# Mutating a minibinder against cytochrome C

The target was cytochrome C from Gemmatimonadota.

Target sequence: MFRSRHLALAVACFLPTALLAQDKPKVTAASPEAAGEYLMIVGSCHDCHTAGWTESKGKIAKDDQLTGNPVGFKGPWGTVYGKNLRTIAARQSEDHWVHVLQTADGGEGDLPMPWHNTAMMTEEDLRNLYKYTKSLGAKVGARIPRNAKPGMQPQGQYIDLSTQGAAAPADTTKKP

Starting binder sequence: SLSEKEILQLHLDEIKRMKADAIADVRKNSKGKLSKEETEKTVKYVRNAYDIKIEYIERLLAQ

Co-folded model of the target and the binder:
Amino acid sequence: MFRSRHLALAVACFLPTALLAQDKPKVTAASPEAAGEYLMIVGSCHDCHTAGWTESKGKIAKDDQLTGNPVGFKGPWGTVYGKNLRTIAARQSEDHWVHVLQTADGGEGDLPMPWHNTAMMTEEDLRNLYKYTKSLGAKVGARIPRNAKPGMQPQGQYIDLSTQGAAAPADTTKKP
Amino acid sequence: SLSEKEILQLHLDEIKRMKADAIADVRKNSKGKLSKEETEKTVKYVRNAYDIKIEYIERLLAQ
Repeated sequence: MFRSRHLALAVACFLPTALLAQDKPKVTAASPEAAGEYLMIVGSCHDCHTAGWTESKGKIAKDDQLTGNPVGFKGPWGTVYGKNLRTIAARQSEDHWVHVLQTADGGEGDLPMPWHNTAMMTEEDLRNLYKYTKSLGAKVGARIPRNAKPGMQPQGQYIDLSTQGAAAPADTTKKP
Repeated sequence: SLSEKEILQLHLDEIKRMKADAIADVRKNSKGKLSKEETEKTVKYVRNAYDIKIEYIERLLAQ
């Protein structure tokens, strides 16, 4: 039906709604919060946003999760400290959370925050991250030091990532 | 068309491969830059980061 494919430009503005409606990848779980919990773990969000996460092999009580990390990550980007996501989720709408993760409109710069990865996540996945984080409730954690620019002395403890890969971490914690 | 368990198993297999590659990269890129002790601390950190995800997915598969 060659001509109906060409003529189906009117039908094909909905053509093929089936082709445009190709199944998007999605995480299926018992609830939005369960999907968000899974995504936080496999997406490695806790590494920077939960104090002691990697060092303890993830053995952090749920009520202490996602309150930020007072130990920073040093590399070519300087030294960056992971923010408290629970206070952020308490202050941001779900739509603003999604916007920030899609566009990096809450931060700039190089890794370690993988904005390129969050920009590739589906909107539903980003909303489920929000719903999970919100379900934990607001909690103030340890004071989070200010980021330090490349070449500047950080004001708190950090793990040195300068030697991992081209900028890989050394598992050394240093205090200025 | 893949079941949930089949999808999780594919993720698990990929994460295990990524773990092996990441550890090898740490050892390669630390040569001549870090002491042996510093290298193994970095390897332990990277291993822990991957093992968290591996152990989590293994728990999900066991349900």

All structures and outcomes described here were predicted by computation, and none was tested experimentally.

## Trial 1: E4Q/I52L/Y56M

The starting binder served as the first reference, meaning the best design so far, on which mutations were made and judged. Its E4, in helix 1, grazed target T28 and A29. In helix 2, I52 rested against target W53, K57 and G58, and Y56 against target Y38 and I41.

With E4Q/I52L/Y56M introduced, the predicted verdict was impaired binding. The variant could not be placed reliably on the target, leaving the responsible mutation unclear.

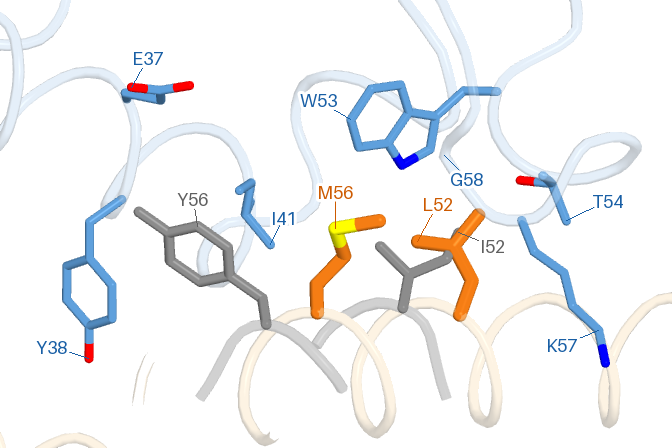
I52L and Y56M near target Y38, I41, W53 and K57, with old side chains gray, new ones orange and target residues blue. Each close-up shows one of several predicted models, with close polar atoms joined by dashes; the description keeps to bonds found in a majority of the models.

## Trial 2: Y45H/Y56Q/L60R

Binder Y45 lay against target T54, E55, I159 and D171, while Y56 and L60 both met target Y38. Y45H/Y56Q/L60R lowered the predicted affinity. No dependable bound arrangement emerged, perhaps because three packing residues became more polar at once.

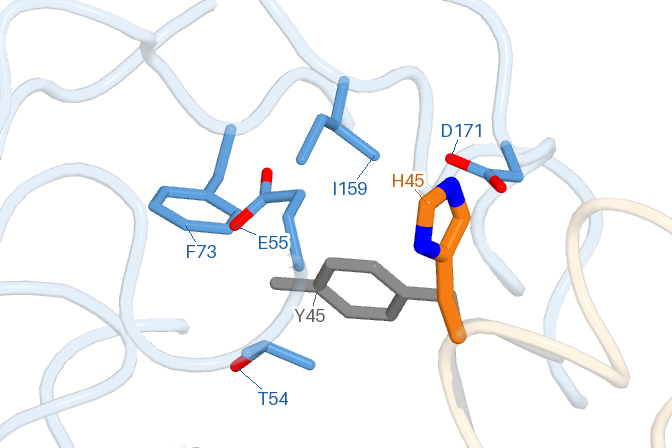
Y45H, overlaid on the reference pose, near target T54, E55, I159 and D171.

## Trial 3: K41Q

Binder K41, in helix 2, had no lasting contact with the target. The prediction classed K41Q as affinity-neutral, and it was not kept. The glutamine brushed target D171 and T172, while binder V26 and L34 left target Q164 and T163, suggesting that those loop contacts mattered little.

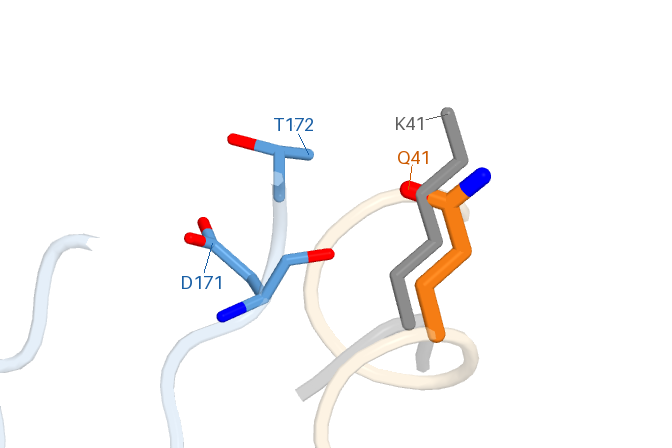
K41Q beside target D171 and T172.

## Trial 4: E4Q/D25I/A49M

Binder E4 only skimmed target T28 and A29, D25 in helix 1 had no regular partner, and A49 in helix 2 just reached target D47 and T54. With E4Q/D25I/A49M, predicted binding improved greatly, and this variant became the reference.

The binder shifted, with Q4 hydrogen-bonding to the backbone of target T28 and M49 settling against target T54; I25 remained unengaged. A neutral amide suits exposed backbone, and methionine reaches farther than alanine, so either could have helped, but their effects were not separated.

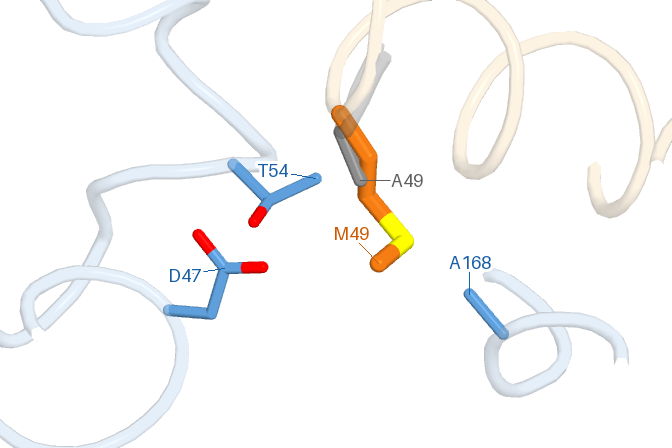
A49M with target D47, T54 and A168.

## Trial 5: L8G/Y56L/L60N

Binder L8, from helix 1, joined Y56 and L60 around target Y38. Carrying L8G/Y56L/L60N, the modelled complex appeared far less stable than the reference.

L56 still met target Y38 and I41, but G8 lost contact, N60 hardly reached the ring, and binder H11 lost its hydrogen bond to it. Together, the replacements probably left target Y38 poorly covered, and glycine may also have loosened the helix.

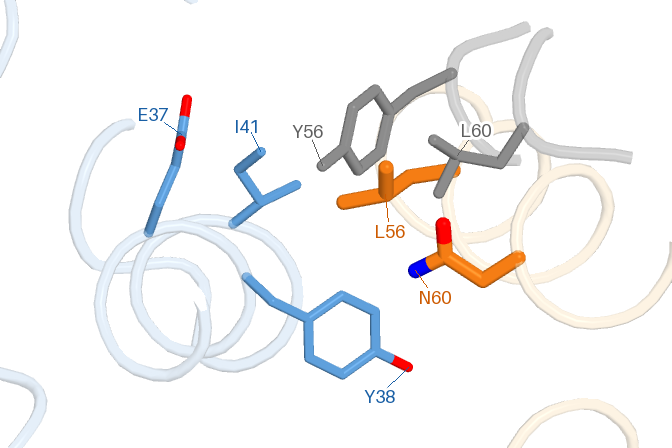
Y56L and L60N near target E37, Y38 and I41.

## Trial 6: K53W

Binder K53, in helix 2, lay along target V42 and S44 and hydrogen-bonded to the serine. For K53W, binding was expected to be far weaker than the reference's. No reliable placement was found; a rigid indole probably fitted poorly where a flexible chain with a charged tip had been.

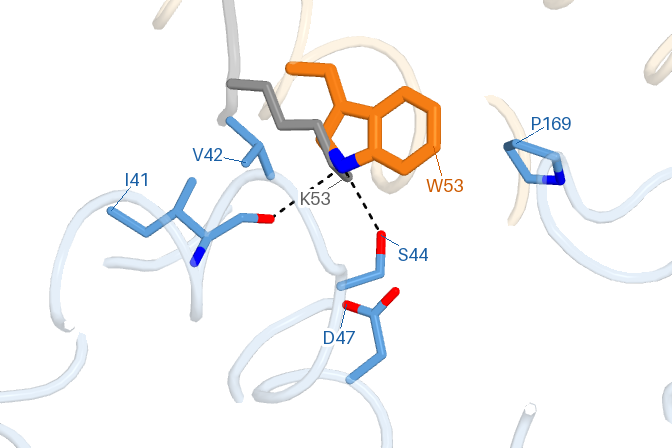
K53W among target I41, V42, S44 and D47.

## Trial 7: Y56W

Binder Y56 covered target Y38 and I41. Once Y56W was introduced, the computed verdict was severe impairment of binding. The binder's position became uncertain. Being aromatic was evidently not enough, and the larger ring may have crowded the target helix.

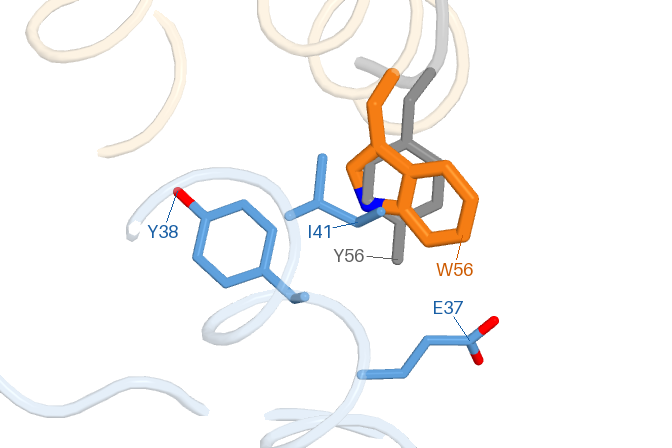
Y56W beside target E37, Y38 and I41.

## Trial 8: I52V

Binder I52 sat against target W53, K57 and G58. I52V raised the predicted affinity and was carried into the reference.

Valine kept the same partners, although binder Y45 lost contact with target I159. The contacts did not explain the gain; possibly the shorter branched side chain fitted more comfortably.

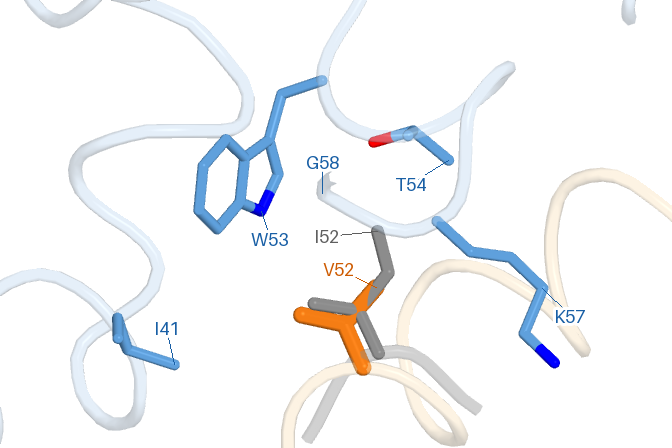
I52V with target W53, K57 and G58.

## Trial 9: Q4N/K33R/I57R

Binder Q4 bonded to the backbone of target T28, loop residue K33 had no persistent partner, and I57 in helix 2 touched target Y38 and V42. Q4N/K33R/I57R was classed as strongly affinity-reducing in the prediction.

There was no trustworthy pose to inspect. Arginine may have brought charge onto a hydrophobic patch, or the shorter asparagine may have missed the backbone.

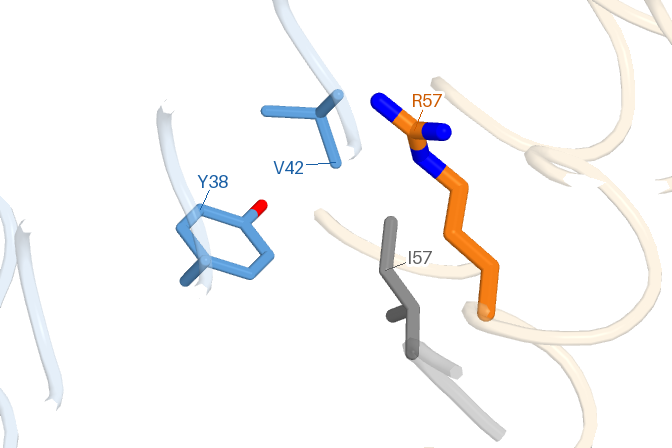
I57R near target Y38 and V42.

## Trial 10: Q4Y/Y45N/V52E

Binder Q4 held target T28, Y45 contacted target T54, E55, A168 and P169, and V52 met target W53, K57 and G58. With Q4Y/Y45N/V52E, predicted binding weakened sharply. The bound geometry was unresolved, but losing an amide, removing a ring and charging a packing position were all plausible causes.

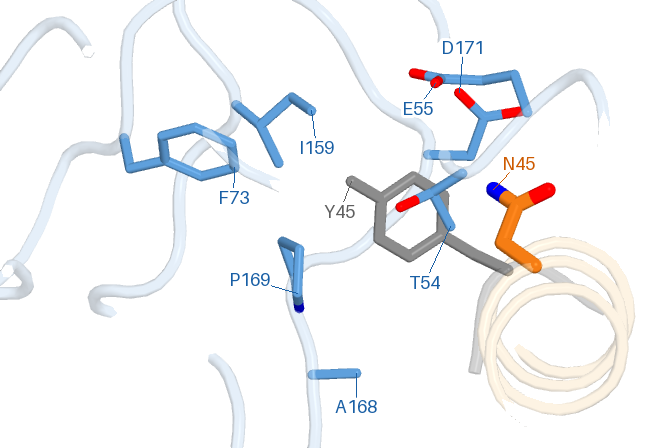
Y45N, overlaid on the reference pose, near target T54, E55, A168 and P169.

## Trial 11: I25V/Y45H/E55Q

Binder I25 made no steady contact, Y45 leaned on the patch around target T54, and the binder's own E55, in helix 2, formed a salt bridge with target K57. With I25V/Y45H/E55Q, the computed complex looked much less stable than the reference.

No convincing pose resulted. Glutamine cannot form that salt bridge and histidine offers less surface than tyrosine, so either might have contributed.

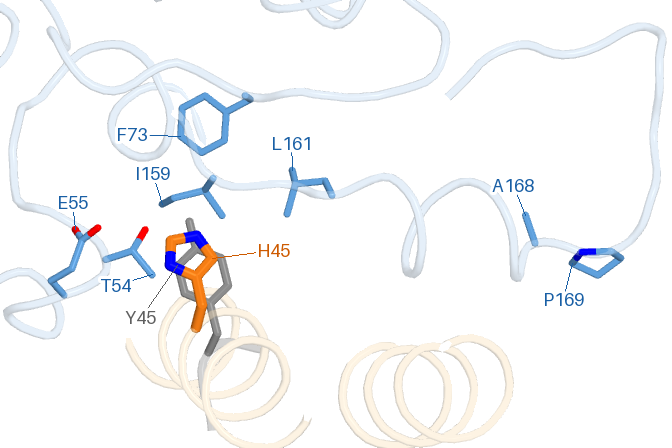
Y45H among target T54, E55, A168 and P169.

## Trial 12: I15L

Binder I15, in helix 1, lightly touched target V42. The I15L variant was expected to bind more weakly than the reference.

Leucine lost that contact and the binder moved. Binder Y45 regained target I159, but H11 lost its packing and hydrogen bond with target Y38, and K53 stopped packing against target S44. Isoleucine's shape may have helped position these other residues.

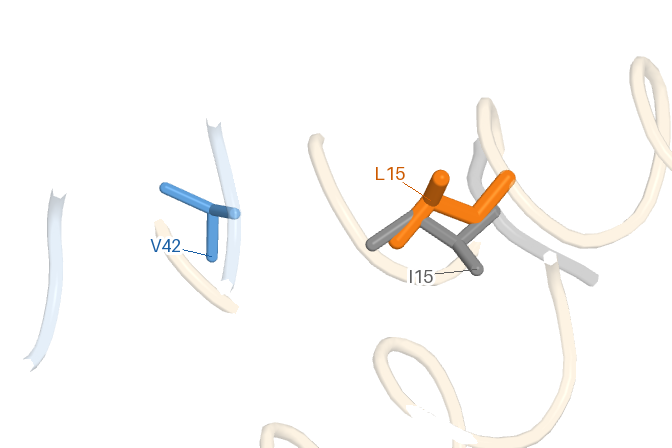
I15L beside target V42.

## Trial 13: Q4G/L34M/K53L

Binder Q4 bonded to target T28, and loop residue L34 grazed target Q164. Binder K53 lay across target I41, V42 and S44, with a hydrogen bond to S44 and a salt bridge to D47. For Q4G/L34M/K53L, the predicted verdict was a large loss of binding.

In the shifted pose, G4 had no partner, L53 retained only target V42, and binder H11 left target Y38. Binder M34 and N29 reached target T163, apparently too little to offset the lost polar interactions.

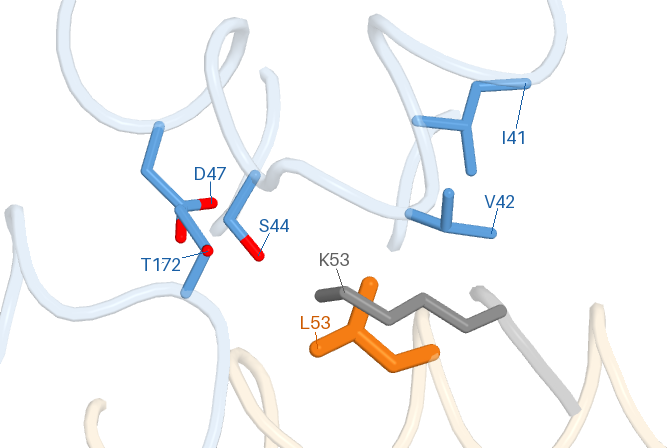
K53L with target I41, V42, S44 and D47.

## Trial 14: Q4Y/L8N/Y56F

Binder Q4 engaged the backbone of target T28, while L8 and Y56 both touched target Y38. Q4Y/L8N/Y56F greatly lowered the computed affinity.

F56 preserved the packing with target Y38 and I41, and N8 hydrogen-bonded to Y38, but Y4 merely brushed target T28. The lost backbone bond or reduced packing at position 8 may have been costly, though the missing hydroxyl at 56 could not be excluded.

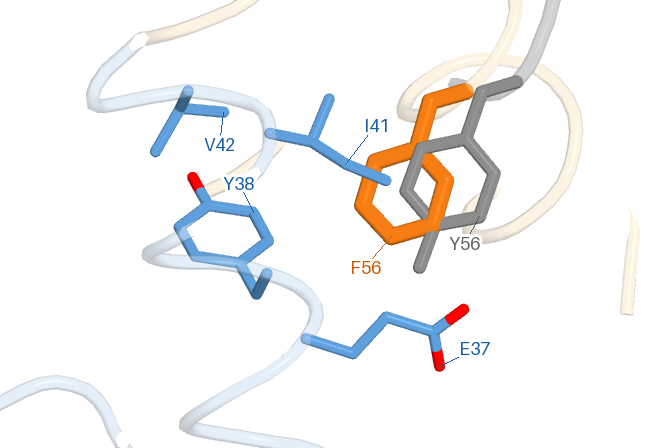
Y56F near target E37, Y38, I41 and V42.

## Trial 15: L8R

Binder L8 rested on target Y38. The prediction classed L8R as strongly affinity-enhancing, and the variant became the reference.

Arginine still lay against Y38, as its long chain and flat guanidinium group allow. The pose shifted, bringing binder L2 onto target P25, while Q4 gained packing with target V27 and a hydrogen bond to the backbone of target K26. The benefit probably came partly from this closer engagement of the target loop.

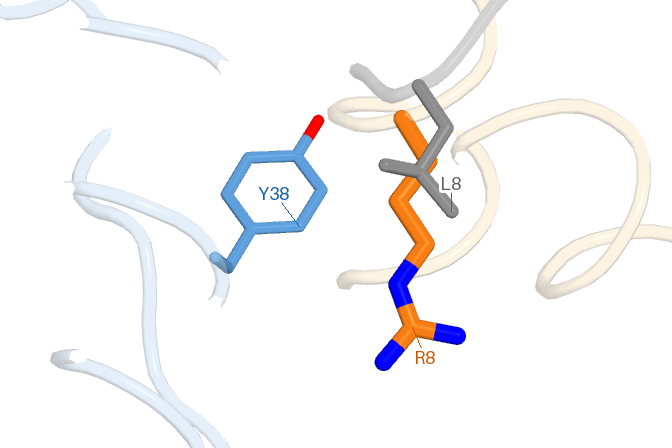
L8R beside target Y38.

## Trial 16: L2I

Binder L2, in the N-terminal loop, touched target P25. Carrying L2I, the modelled complex appeared about as stable as the reference, which was retained.

Isoleucine also met P25, suggesting that either aliphatic shape sufficed. A shift took binder H11, E14 and I15 off target L19 without evident net cost.

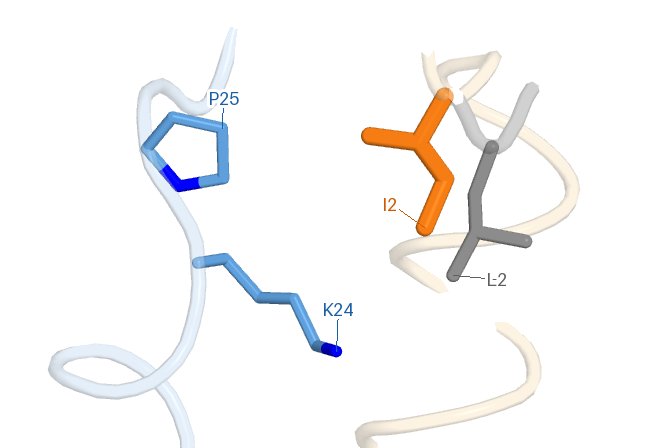
L2I with target K24 and P25.

## Trial 17: M49F

Binder M49 contacted target C13 and T54. For M49F, expected binding was on par with the reference's, so methionine stayed.

Phenylalanine instead met target F14, S44 and D47. Binder N48 gained a hydrogen bond to the backbone of target E55, while binder Y50 left target P16. These gains and losses seemed to balance.

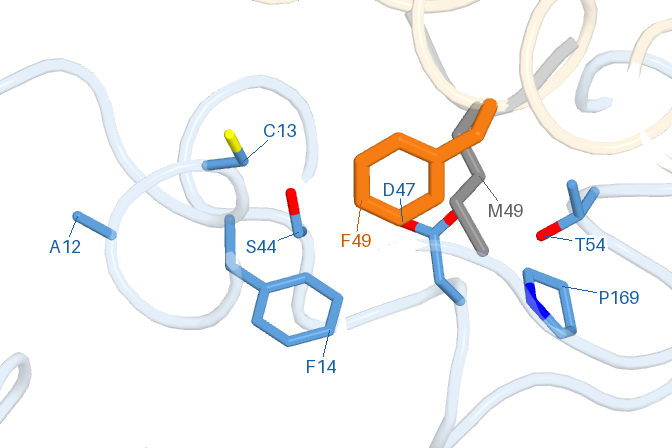
M49F among target C13, F14, S44, D47 and T54.

## Trial 18: T42V

Binder T42, in helix 2, scarcely reached target Q164. With T42V introduced, the predicted verdict was essentially no change, and the reference stood. Valine met target G165 and binder I25 found target L9, but these contacts apparently added little.

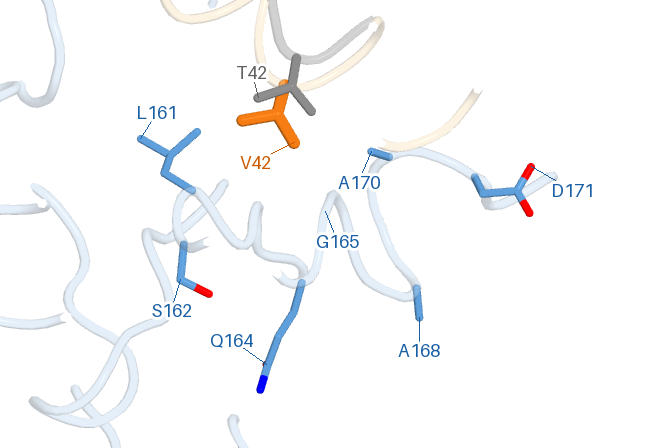
T42V near target Q164 and G165.

## Trial 19: I7V

Binder I7, in helix 1, lay against target P25. I7V left the predicted affinity about the same and was not adopted. Valine kept the proline contact, so the extra carbon of isoleucine seemed dispensable.

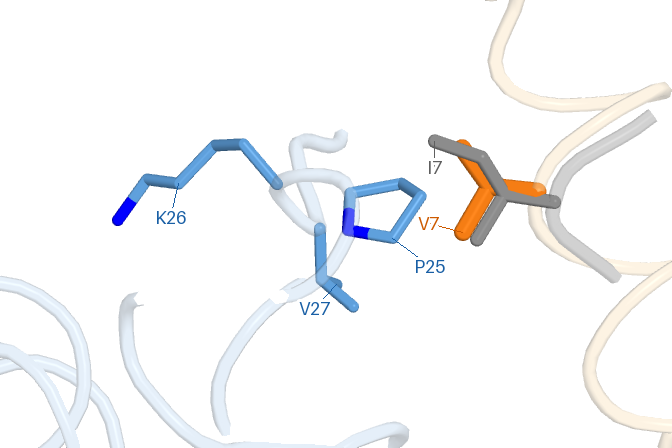
I7V beside target P25, K26 and V27.

## The final design: E4Q/L8R/D25I/A49M/I52V

The best design was the reference established in trial 15, which also carried the mutations from trials 4 and 8. It was predicted to bind far better than the starting binder, with a confidently modelled interface.

Final binder sequence: SLSQKEIRQLHLDEIKRMKADAIAIVRKNSKGKLSKEETEKTVKYVRNMYDVKIEYIERLLAQ

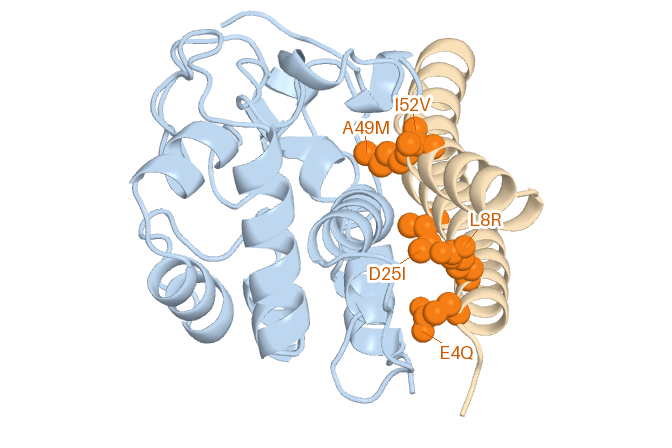
The whole final complex, with the target pale blue, the binder pale orange and side chains that differ from the start as orange spheres.

## What this target wants from a binder

The predictions favored surrounding target Y38 and neighboring I41 and V42. Binder R8, H11, Y56, I57 and L60 did this through packing and a hydrogen bond from H11. Arginine outperformed leucine at position 8, tyrosine outperformed tryptophan at 56, and isoleucine outperformed leucine at 15. Variants with polar replacements at 57 or 60 fared poorly, though always alongside other mutations.

Along helix 2, the predictions favored lysine at 53, combining nonpolar packing with polar bonds to target S44 and D47, and disfavored bulky tryptophan there. At 52 they preferred compact valine against target W53, K57 and G58. Binder Y45 and N48 against target T54, and the salt bridge from binder E55 to target K57, looked worth preserving, although none was changed alone. Position 49 accepted methionine or phenylalanine.

Near the binder's N-terminus, the favored design used glutamine at 4 to bond with the backbone of target K26 and T28, and aliphatic residues at 2 and 7 to meet target P25. Conservative swaps at 2 and 7, like added contacts with the target's C-terminal loop, brought no predicted gain. Above all, the predictions favored keeping target Y38 covered without crowding it and preserving the polar bonds of binder K53.